Side-chain replacements in a nanobody against a DUF3630 protein

The target is a DUF3630 family protein from Alphaproteobacteria: MAVTLLPLSNGHYSLEFEPMDLPSVESAIRDHYGVPDKRQYPTSAEYRFGGCSFTFQNEWDDPCLISGSAEGDEILRNLHKALDTAN

The starting binder is a nanobody of 120 residues: QVQLVESGGALVQPGGSLRLSCAASGRGFIILKARWYRQAPGKEREWVAYIRIFRGKLLYEDSVKGRFTISRDDARNTVYLQMNSLKPEDTAVYYCAALILLDNEVEPYWGQGTQVTVSS

Predicted complex (target, then binder):
């Protein structure tokens, strides 16, 4: 599973993964933080879990989950560790 | 507000090379992902190359693999398409598209296109 934690220029992180791995990412969220609240927008979705809000974007079959806070960044680091098996 | 502007399109002979640029202007944004598309006369627009702006995934349409290279310059908010070994069938308007994060929203942006013509 090729899950990447990508630093953004604003100092926050994006969790990047392949479309086929979305179920595994969602399972990791559920297992560690519970079922996320989801709110759909035209080109993205808001995921709420772990007390934080995240932007989920899946345009161009290249999904990512973007943090906007330091607390969210830590959650993404934890998810990355949980999902990273051979990287 | 963000604007994408392509440049570098030209008339070139078969076997020649061109480098296209896609410059993003504005403030307070992050380019998450970028693609180059092309549209030849009478044909549908097709993707050509894709890059995650930070070190990540690079993908190419089969007919350009080994000939085209996508890259970026984060300091200039610019994405490039280096096109080598150009063929007449590469003749098209080339468009840059980017997914841009601004004010916690992600939106697609398109440039207006730059004409590439490969002909004797």
């Amino acid at each position: 599973m090729a899950v990447t934690l990508l630093p953004l220029s604003n100092g926050h992180y994006s969790l990047e993964f392949e479309p086929m791995d979305l179920p595994s990412v969602e399972s990791a969220i559920r297992d560690h933080y519970g079922v996320p609240d989801k709110r759909q927008y035209p080109t993205s979705a808001e995921y709420r879990f772990g007390g934080c809000s995240f932007t989920f974007q899946n345009e161009w079959d290249d999904p990512c989950l973007i943090s906007g806070s330091a607390e969210g960044d830590e959650i993404l680091r934890n998810l990355h560790k949980a999902l990273d098996t051979a990287n | 507000q963000v604007q994408l502007v392509e440049s570098g399109g030209a008339l070139v002979q078969p076997g020649g090379s061109l480098r296209l640029s896609c410059a993003a202007s504005g403030r307070g944004f992050i380019i998450l992902k970028a693609r180059w598309y092309r549209q030849a006369p009478g044909k549908e627009r097709e993707w050509v190359a894709y890059i995650r702006i930070f070190r990540g995934k690079l993908l190419y349409e089969d007919s350009v693999k080994g000939r085209f290279t996508i890259s970026r310059d984060d300091a200039r908010n610019t994405v490039y398409l280096q096109m080598n070994s150009l063929k007449p069938e590469d003749t098209a308007v080339y468009y840059c598209a980017a997914l841009i994060l601004l004010d916690n929203e992600v939106e697609p942006y398109w440039g207006q296109g730059t004409q590439v013509t490969v002909s004797s």

The site spans several target strands and their loops. One loop presents Trp60 between the acidic Glu59 and Asp62. The target's Glu16 and Glu18 add more negative charge, while its Leu6, Leu8 and Ile66 offer nonpolar surface. Numbering runs sequentially along each chain, without an antibody scheme.

All structures and outcomes here are computed, with no measurements behind them. Each trial is built on, and compared with, the best design so far, called the template.

In trial 1, the variant carrying Arg52Tyr, Leu99Gln and Pro108Arg loses predicted binding strength against the template. Arg52 in CDR2 forms salt bridges with target Glu16 and Asp62, which a neutral tyrosine cannot do. In CDR3, Leu99 lies against target Trp60 and Pro108 against target Thr43. The variant cannot be placed reliably, and any of these replacements could be responsible.

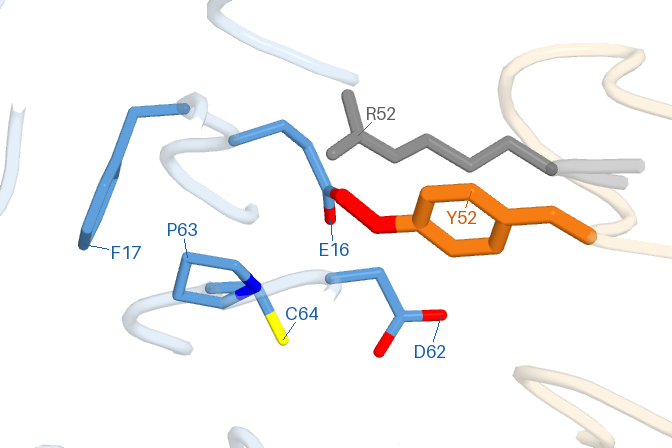
Arg52Tyr near target Glu16 and Asp62, with the old side chain gray, the new one orange and target residues blue. In every panel, a dashed line is a polar contact in that particular model; only those that persist from model to model count as bonds in the text.

With Leu101Asn in trial 2, predicted affinity falls. This CDR3 leucine only grazes target Ile66, and the variant's position is uncertain, so the contacts explain little. A polar amide may be a poor neighbor for that nonpolar surface.

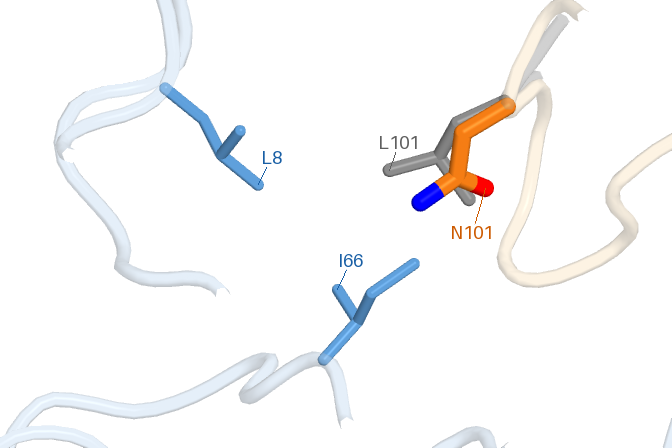
Leu101Asn beside target Leu8 and Ile66.

For Leu99Lys, trial 3, the computed change in binding is a decrease. Leu99 rests against target Gln57, Glu59 and Trp60. No dependable model shows where the lysine goes, but the position appears to prefer nonpolar packing to a positive charge, despite the nearby acid.

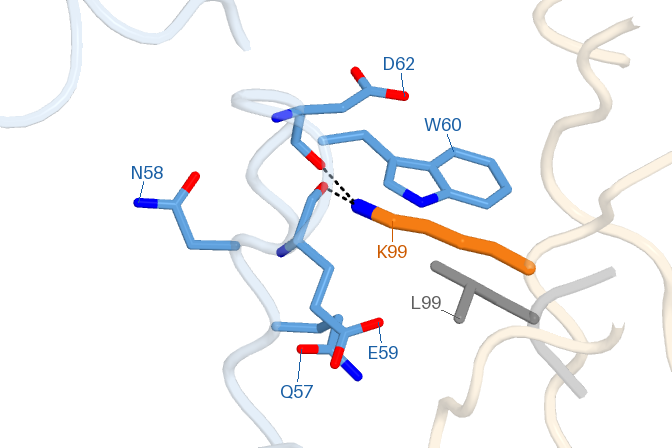
Leu99Lys with target Gln57, Glu59 and Trp60.

Under Lys33Gly, Ala34Leu and Val106Tyr in trial 4, modelled affinity moves downward. Glycine removes the CDR1 side chain that lies on target Trp60 and pairs with target Asp62. The other replacements add bulk at Ala34, on the fringe of that tryptophan, and at Val106, against target Gln57. Without a settled structure, lost contacts and crowding are both plausible.

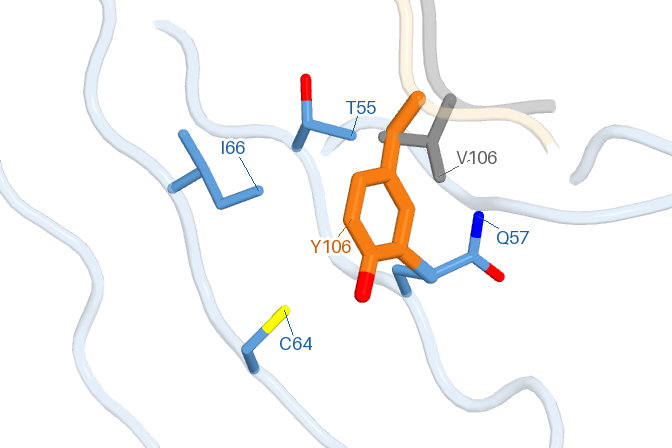
Val106Tyr among target Thr55, Gln57 and Ile66.

Think of Leu32Gly, trial 5, as a predicted downgrade to binding. Leu32 in CDR1 makes a hydrophobic contact with target Ile66. The variant's placement is unclear, but glycine has no side chain to supply that contact and may also loosen the loop.

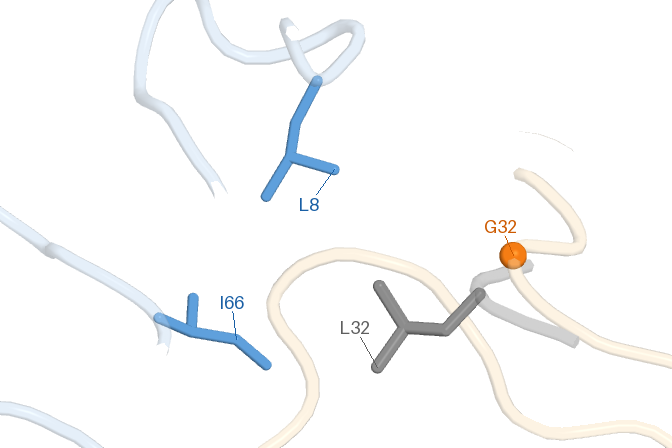
Leu32Gly laid onto the template's pose, near target Leu8 and Ile66.

Given Ile30Trp, Ala97Trp and Val106Thr in trial 6, affinity is expected to decrease. Ile30 touches target Asn10 and little Ala97 sits against target Trp60, so an indole might crowd either place. Threonine keeps valine's shape but brings a hydroxyl to the contact with target Gln57. No trustworthy complex emerges to distinguish these effects.

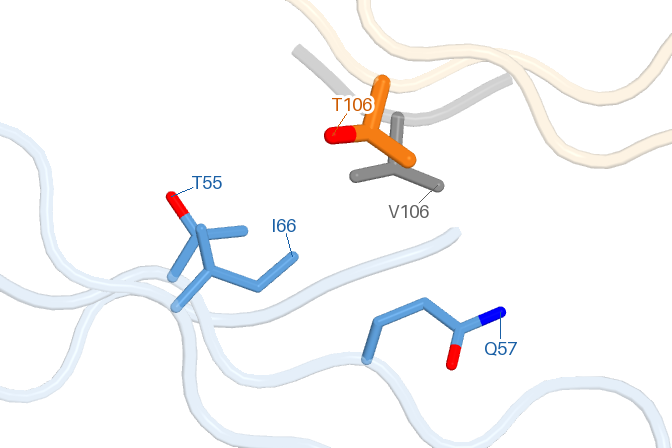
Val106Thr laid onto the template's pose, with target Thr55, Gln57 and Ile66.

Trial 7 combines Ile30Phe, Lys33Arg and Asn104Ser, and the modelled interaction loses strength. Arginine keeps the charge of Lys33, though its broad tip may fit differently against target Trp60 and Asp62. Phenylalanine adds bulk by target Asn10, and serine shortens a residue that just brushes target Thr55. The new geometry is unresolved, as is the cause.

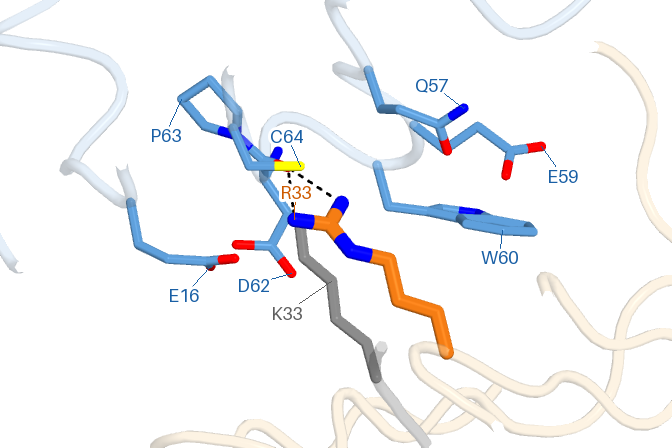
Lys33Arg near target Glu59, Trp60 and Asp62.

With Ile30Gln, Arg35Phe and Arg52Tyr in trial 8, predicted affinity drops. Phenylalanine cannot reproduce the hydrogen bond from Arg35 to the backbone of target Trp60, tyrosine again removes the charge facing target Glu16 and Asp62, and glutamine makes the contact with target Asn10 polar. These are only chemical suspicions, since the variant finds no convincing orientation.

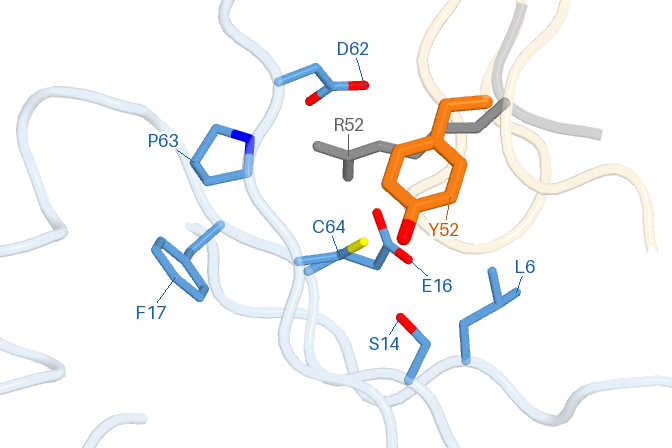
Arg52Tyr laid onto the template's pose, by target Glu16, Asp62 and Pro63.

For Phe54Lys, Leu99Val and Glu105Arg in trial 9, the computed change in binding is an increase. Arg105 packs against target Tyr41, where the glutamate had no lasting contact. Lys54 gives up most of the phenylalanine's packing on target Leu6 and Pro7. Val99 keeps target Glu59 and Trp60 but loses Gln57, and binder Lys33 gains a hydrogen bond to the Glu59 backbone. The added positive charge may suit this acidic site. All three replacements enter the template.

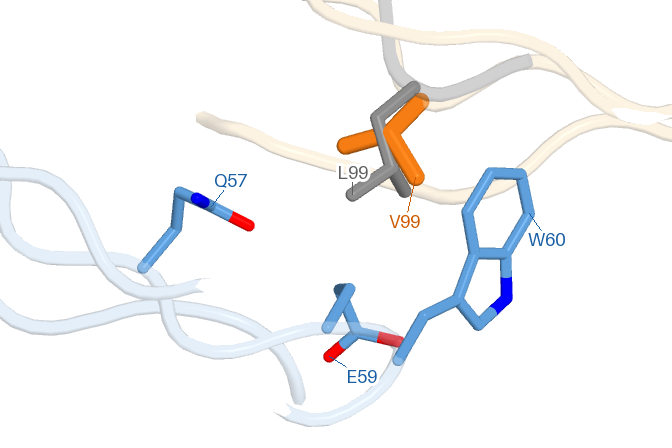
Leu99Val with target Gln57, Glu59 and Trp60.

Under Lys54Ile, Arg105Tyr and Glu107Asn in trial 10, modelled affinity declines. Both newly acquired positive charges go, one near target Leu6 and one on target Tyr41, while Glu107 has little contact with target Thr43 to lose. That fits the charge argument, though the complex is too uncertain to confirm it.

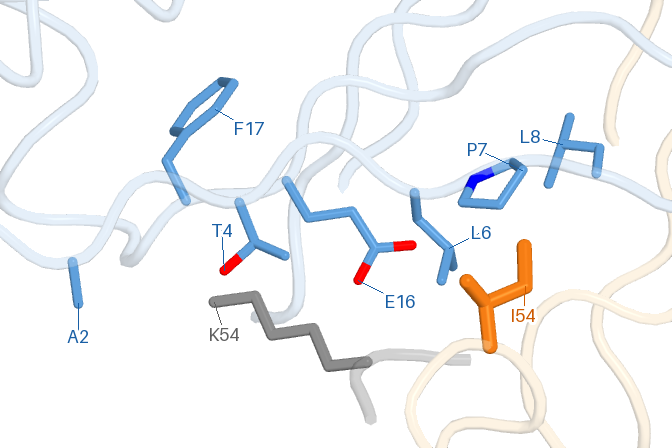
Lys54Ile laid onto the template's pose, near target Leu6, Pro7 and Glu16.

Val99Leu, trial 11, amounts to a large predicted upgrade. Both side chains touch target Glu59 and Trp60, but the longer leucine probably fills the space better. Binder Val106 gains packing and a backbone hydrogen bond with target Ser44, while Lys33 releases target Glu59. This becomes the template. It differs from the start only by Phe54Lys and Glu105Arg, so that pair evidently carried trial 9 in spite of the valine.

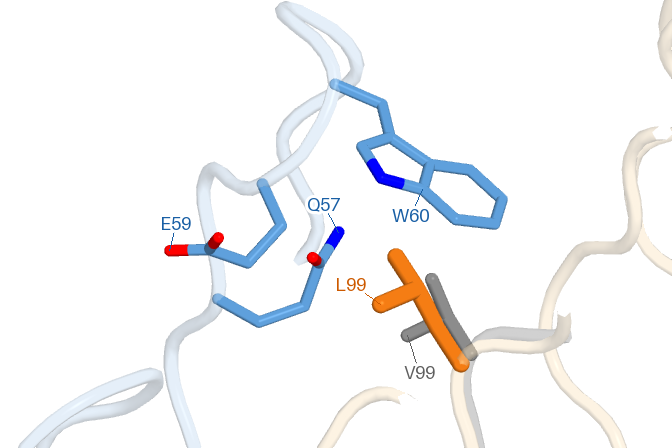
Val99Leu with target Gln57, Glu59 and Trp60.

Given Ile30Tyr, Arg35Leu and Leu99Met in trial 12, affinity is expected to decrease sharply. Arg35 and Leu99 both lie against target Trp60, so altering them together may spoil the fit around its ring. Tyrosine also needs more room than Ile30 takes beside target Leu8 and Asn10. The new contacts cannot be read with confidence.

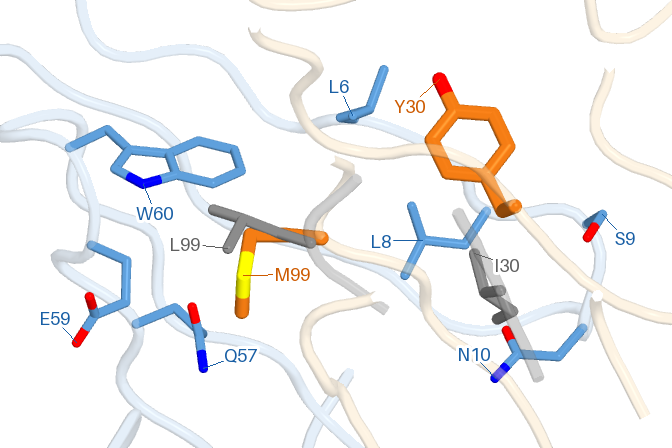
Leu99Met and Ile30Tyr with target Leu8, Asn10, Glu59 and Trp60.

In trial 13, the Pro108Lys variant keeps about the predicted strength of the template. Where proline touches target Thr43, lysine reaches target Trp60 and forms a salt bridge with Glu59. Binder Arg55 also gains a salt bridge to target Asp62, but Lys33 loses its own, Leu101 slips off target Ile66, and Val106 loses its hydrogen bond to target Ser44. Gains and losses seem to cancel, and the template stands.

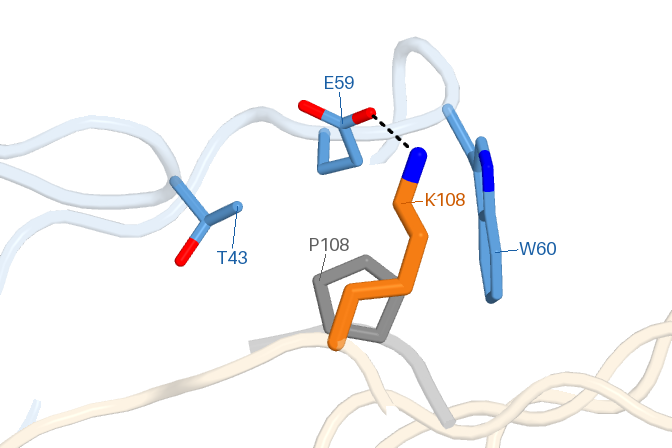
Pro108Lys with target Thr43, Glu59 and Trp60.

With Lys54Thr, Arg55Ser and Pro108Lys in trial 14, predicted affinity rises. Thr54 retains packing on target Leu6 and adds a hydrogen bond to target Glu16. Ser55 skims those residues, replacing an arginine with no steady partner. Lys108 again engages target Glu59 and Trp60. Binder Arg52 gains hydrogen bonds to the backbone of target Asp62 and Pro63, while Lys33 trades its Asp62 salt bridge for a hydrogen bond to the Glu59 backbone. Since Pro108Lys alone is neutral, the CDR2 pair seems to make the difference, perhaps in concert with it. All three are carried forward.

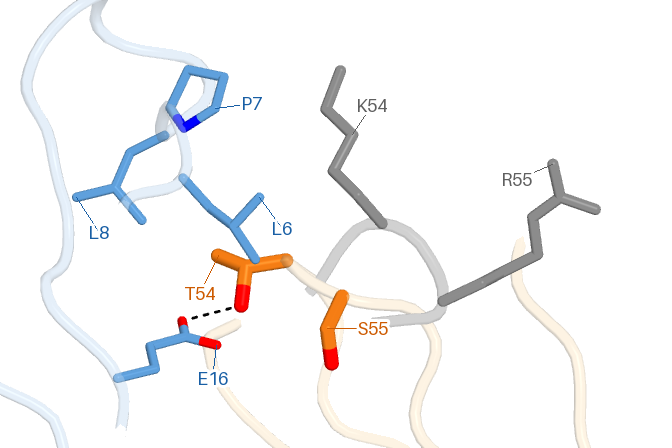
Lys54Thr and Arg55Ser near target Leu6 and Glu16.

For Ile30Leu in trial 15, computed binding shows essentially no change. Both isomers rest on target Leu8 and Asn10, suggesting that the exact branching matters little here. The template keeps isoleucine.

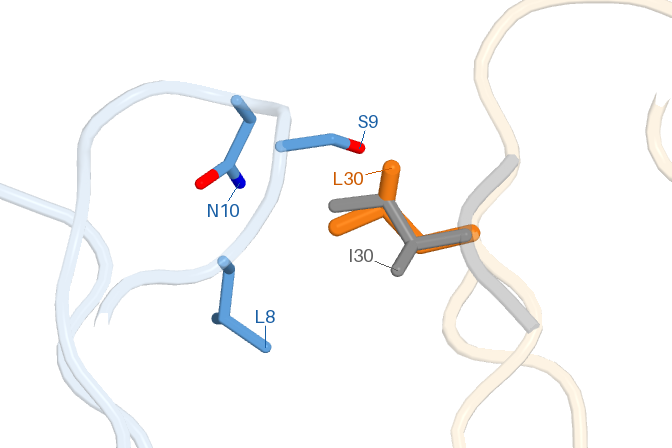
Ile30Leu beside target Leu8, Ser9 and Asn10.

Under Lys33Ile, Tyr50Arg and Arg52Asn in trial 16, modelled affinity hardly moves. Ile33 preserves the packing on target Trp60 and Asp62 without lysine's hydrogen bonds. Arg50 exchanges the tyrosine's contacts with those residues for a hydrogen bond to the Trp60 backbone. Asn52 holds target Glu16 and Asp62 through hydrogen bonds in place of salt bridges. Apparently this patch accepts a different polar network, although the variant is not adopted.

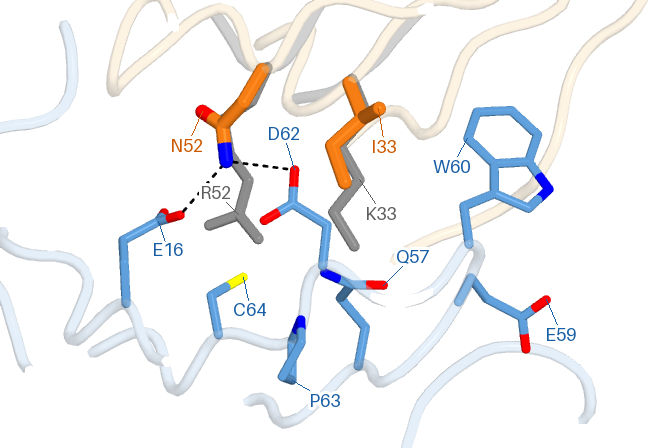
Lys33Ile and Arg52Asn with target Glu16, Trp60 and Asp62.

Think of Tyr50Leu, Leu99Asp and Leu101Lys, trial 17, as a large predicted downgrade. Aspartate puts a negative charge where Leu99 meets target Glu59 and Trp60, inviting repulsion. Leu50 lacks the hydroxyl that bonds to target Asp62, and Lys101 brings charge toward target Leu8 and Ile66. Each could contribute, and no reliable arrangement of the complex is found.

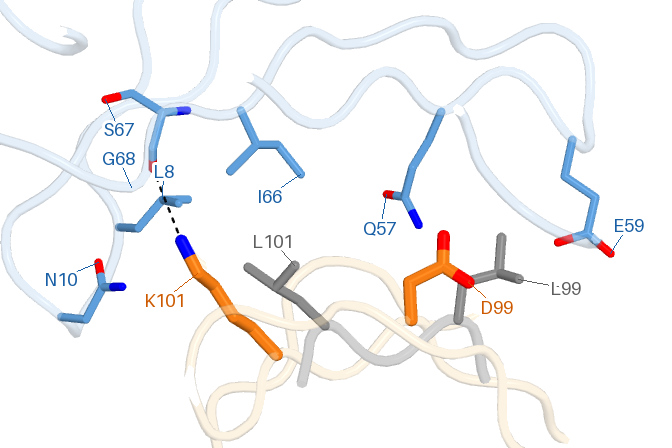
Leu99Asp and Leu101Lys with target Leu8, Gln57, Glu59 and Ile66.

Given Glu107Gln in trial 18, affinity is expected to stay about where it is. Acid and amide alike make only glancing contact with target Thr43, so this charge seems unimportant. The template is unchanged.

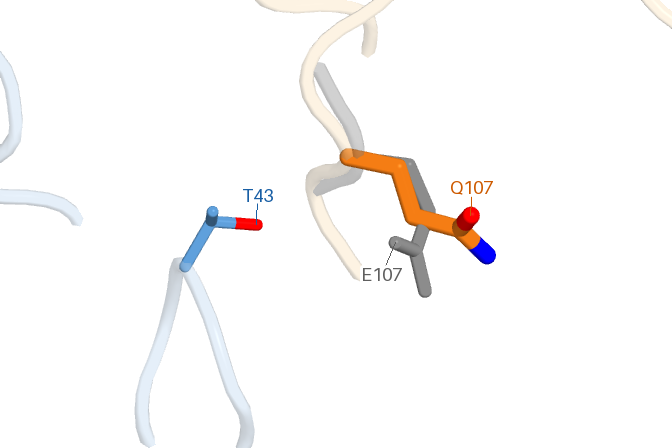
Glu107Gln next to target Thr43.

The best design overall comes from trial 14 and is predicted to bind far better than the start. It carries Phe54Thr, Arg55Ser, Glu105Arg and Pro108Lys: QVQLVESGGALVQPGGSLRLSCAASGRGFIILKARWYRQAPGKEREWVAYIRITSGKLLYEDSVKGRFTISRDDARNTVYLQMNSLKPEDTAVYYCAALILLDNRVEKYWGQGTQVTVSS

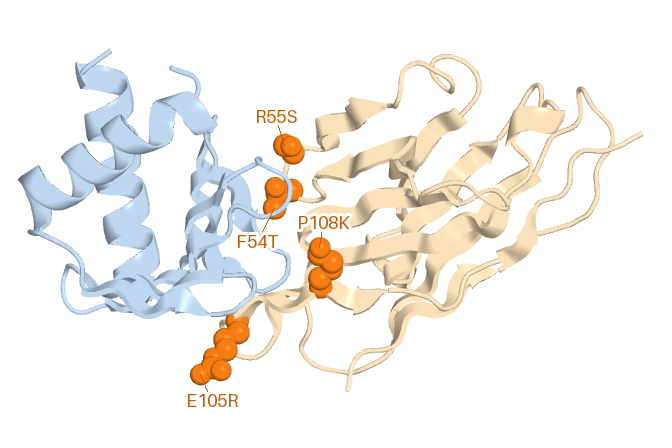
The whole final complex, with the target pale blue, the binder pale orange and side chains that differ from the start as orange spheres.

The predictions favor a binder that surrounds target Trp60, here with Lys33, Arg35, Tyr50, Ala97, Leu99 and Lys108. The clearest preference is for leucine at 99, which outperforms both valine and lysine in direct comparisons. Toward target Leu8 and Ile66 they favor aliphatic side chains: leucine at binder positions 32 and 101, and isoleucine or leucine at 30.

The target's acids are best met, in these models, by positive charges or hydrogen-bond donors. Binder Arg52 pairs with target Glu16 and Asp62, Lys57 with target Glu18 and Asp62, and Lys108 with target Glu59. Yet a new salt bridge need not raise predicted affinity, and binder positions 33, 50 and 52 can be changed together when packing and hydrogen bonding survive. Small hydroxyl-bearing residues at 54 and 55 and an arginine at 105, against target Tyr41, belong to the favored combination, though none is tested alone. Binder Val106 adds packing and a backbone hydrogen bond at target Ser44.

The predictions argue most directly against glycine at binder position 32, asparagine at 101, and lysine or valine at 99. Aromatic residues at 30, 52 or 97, an acid at 99 and the loss of Arg35 also deserve caution, but these appear only alongside other replacements, so their individual costs remain uncertain.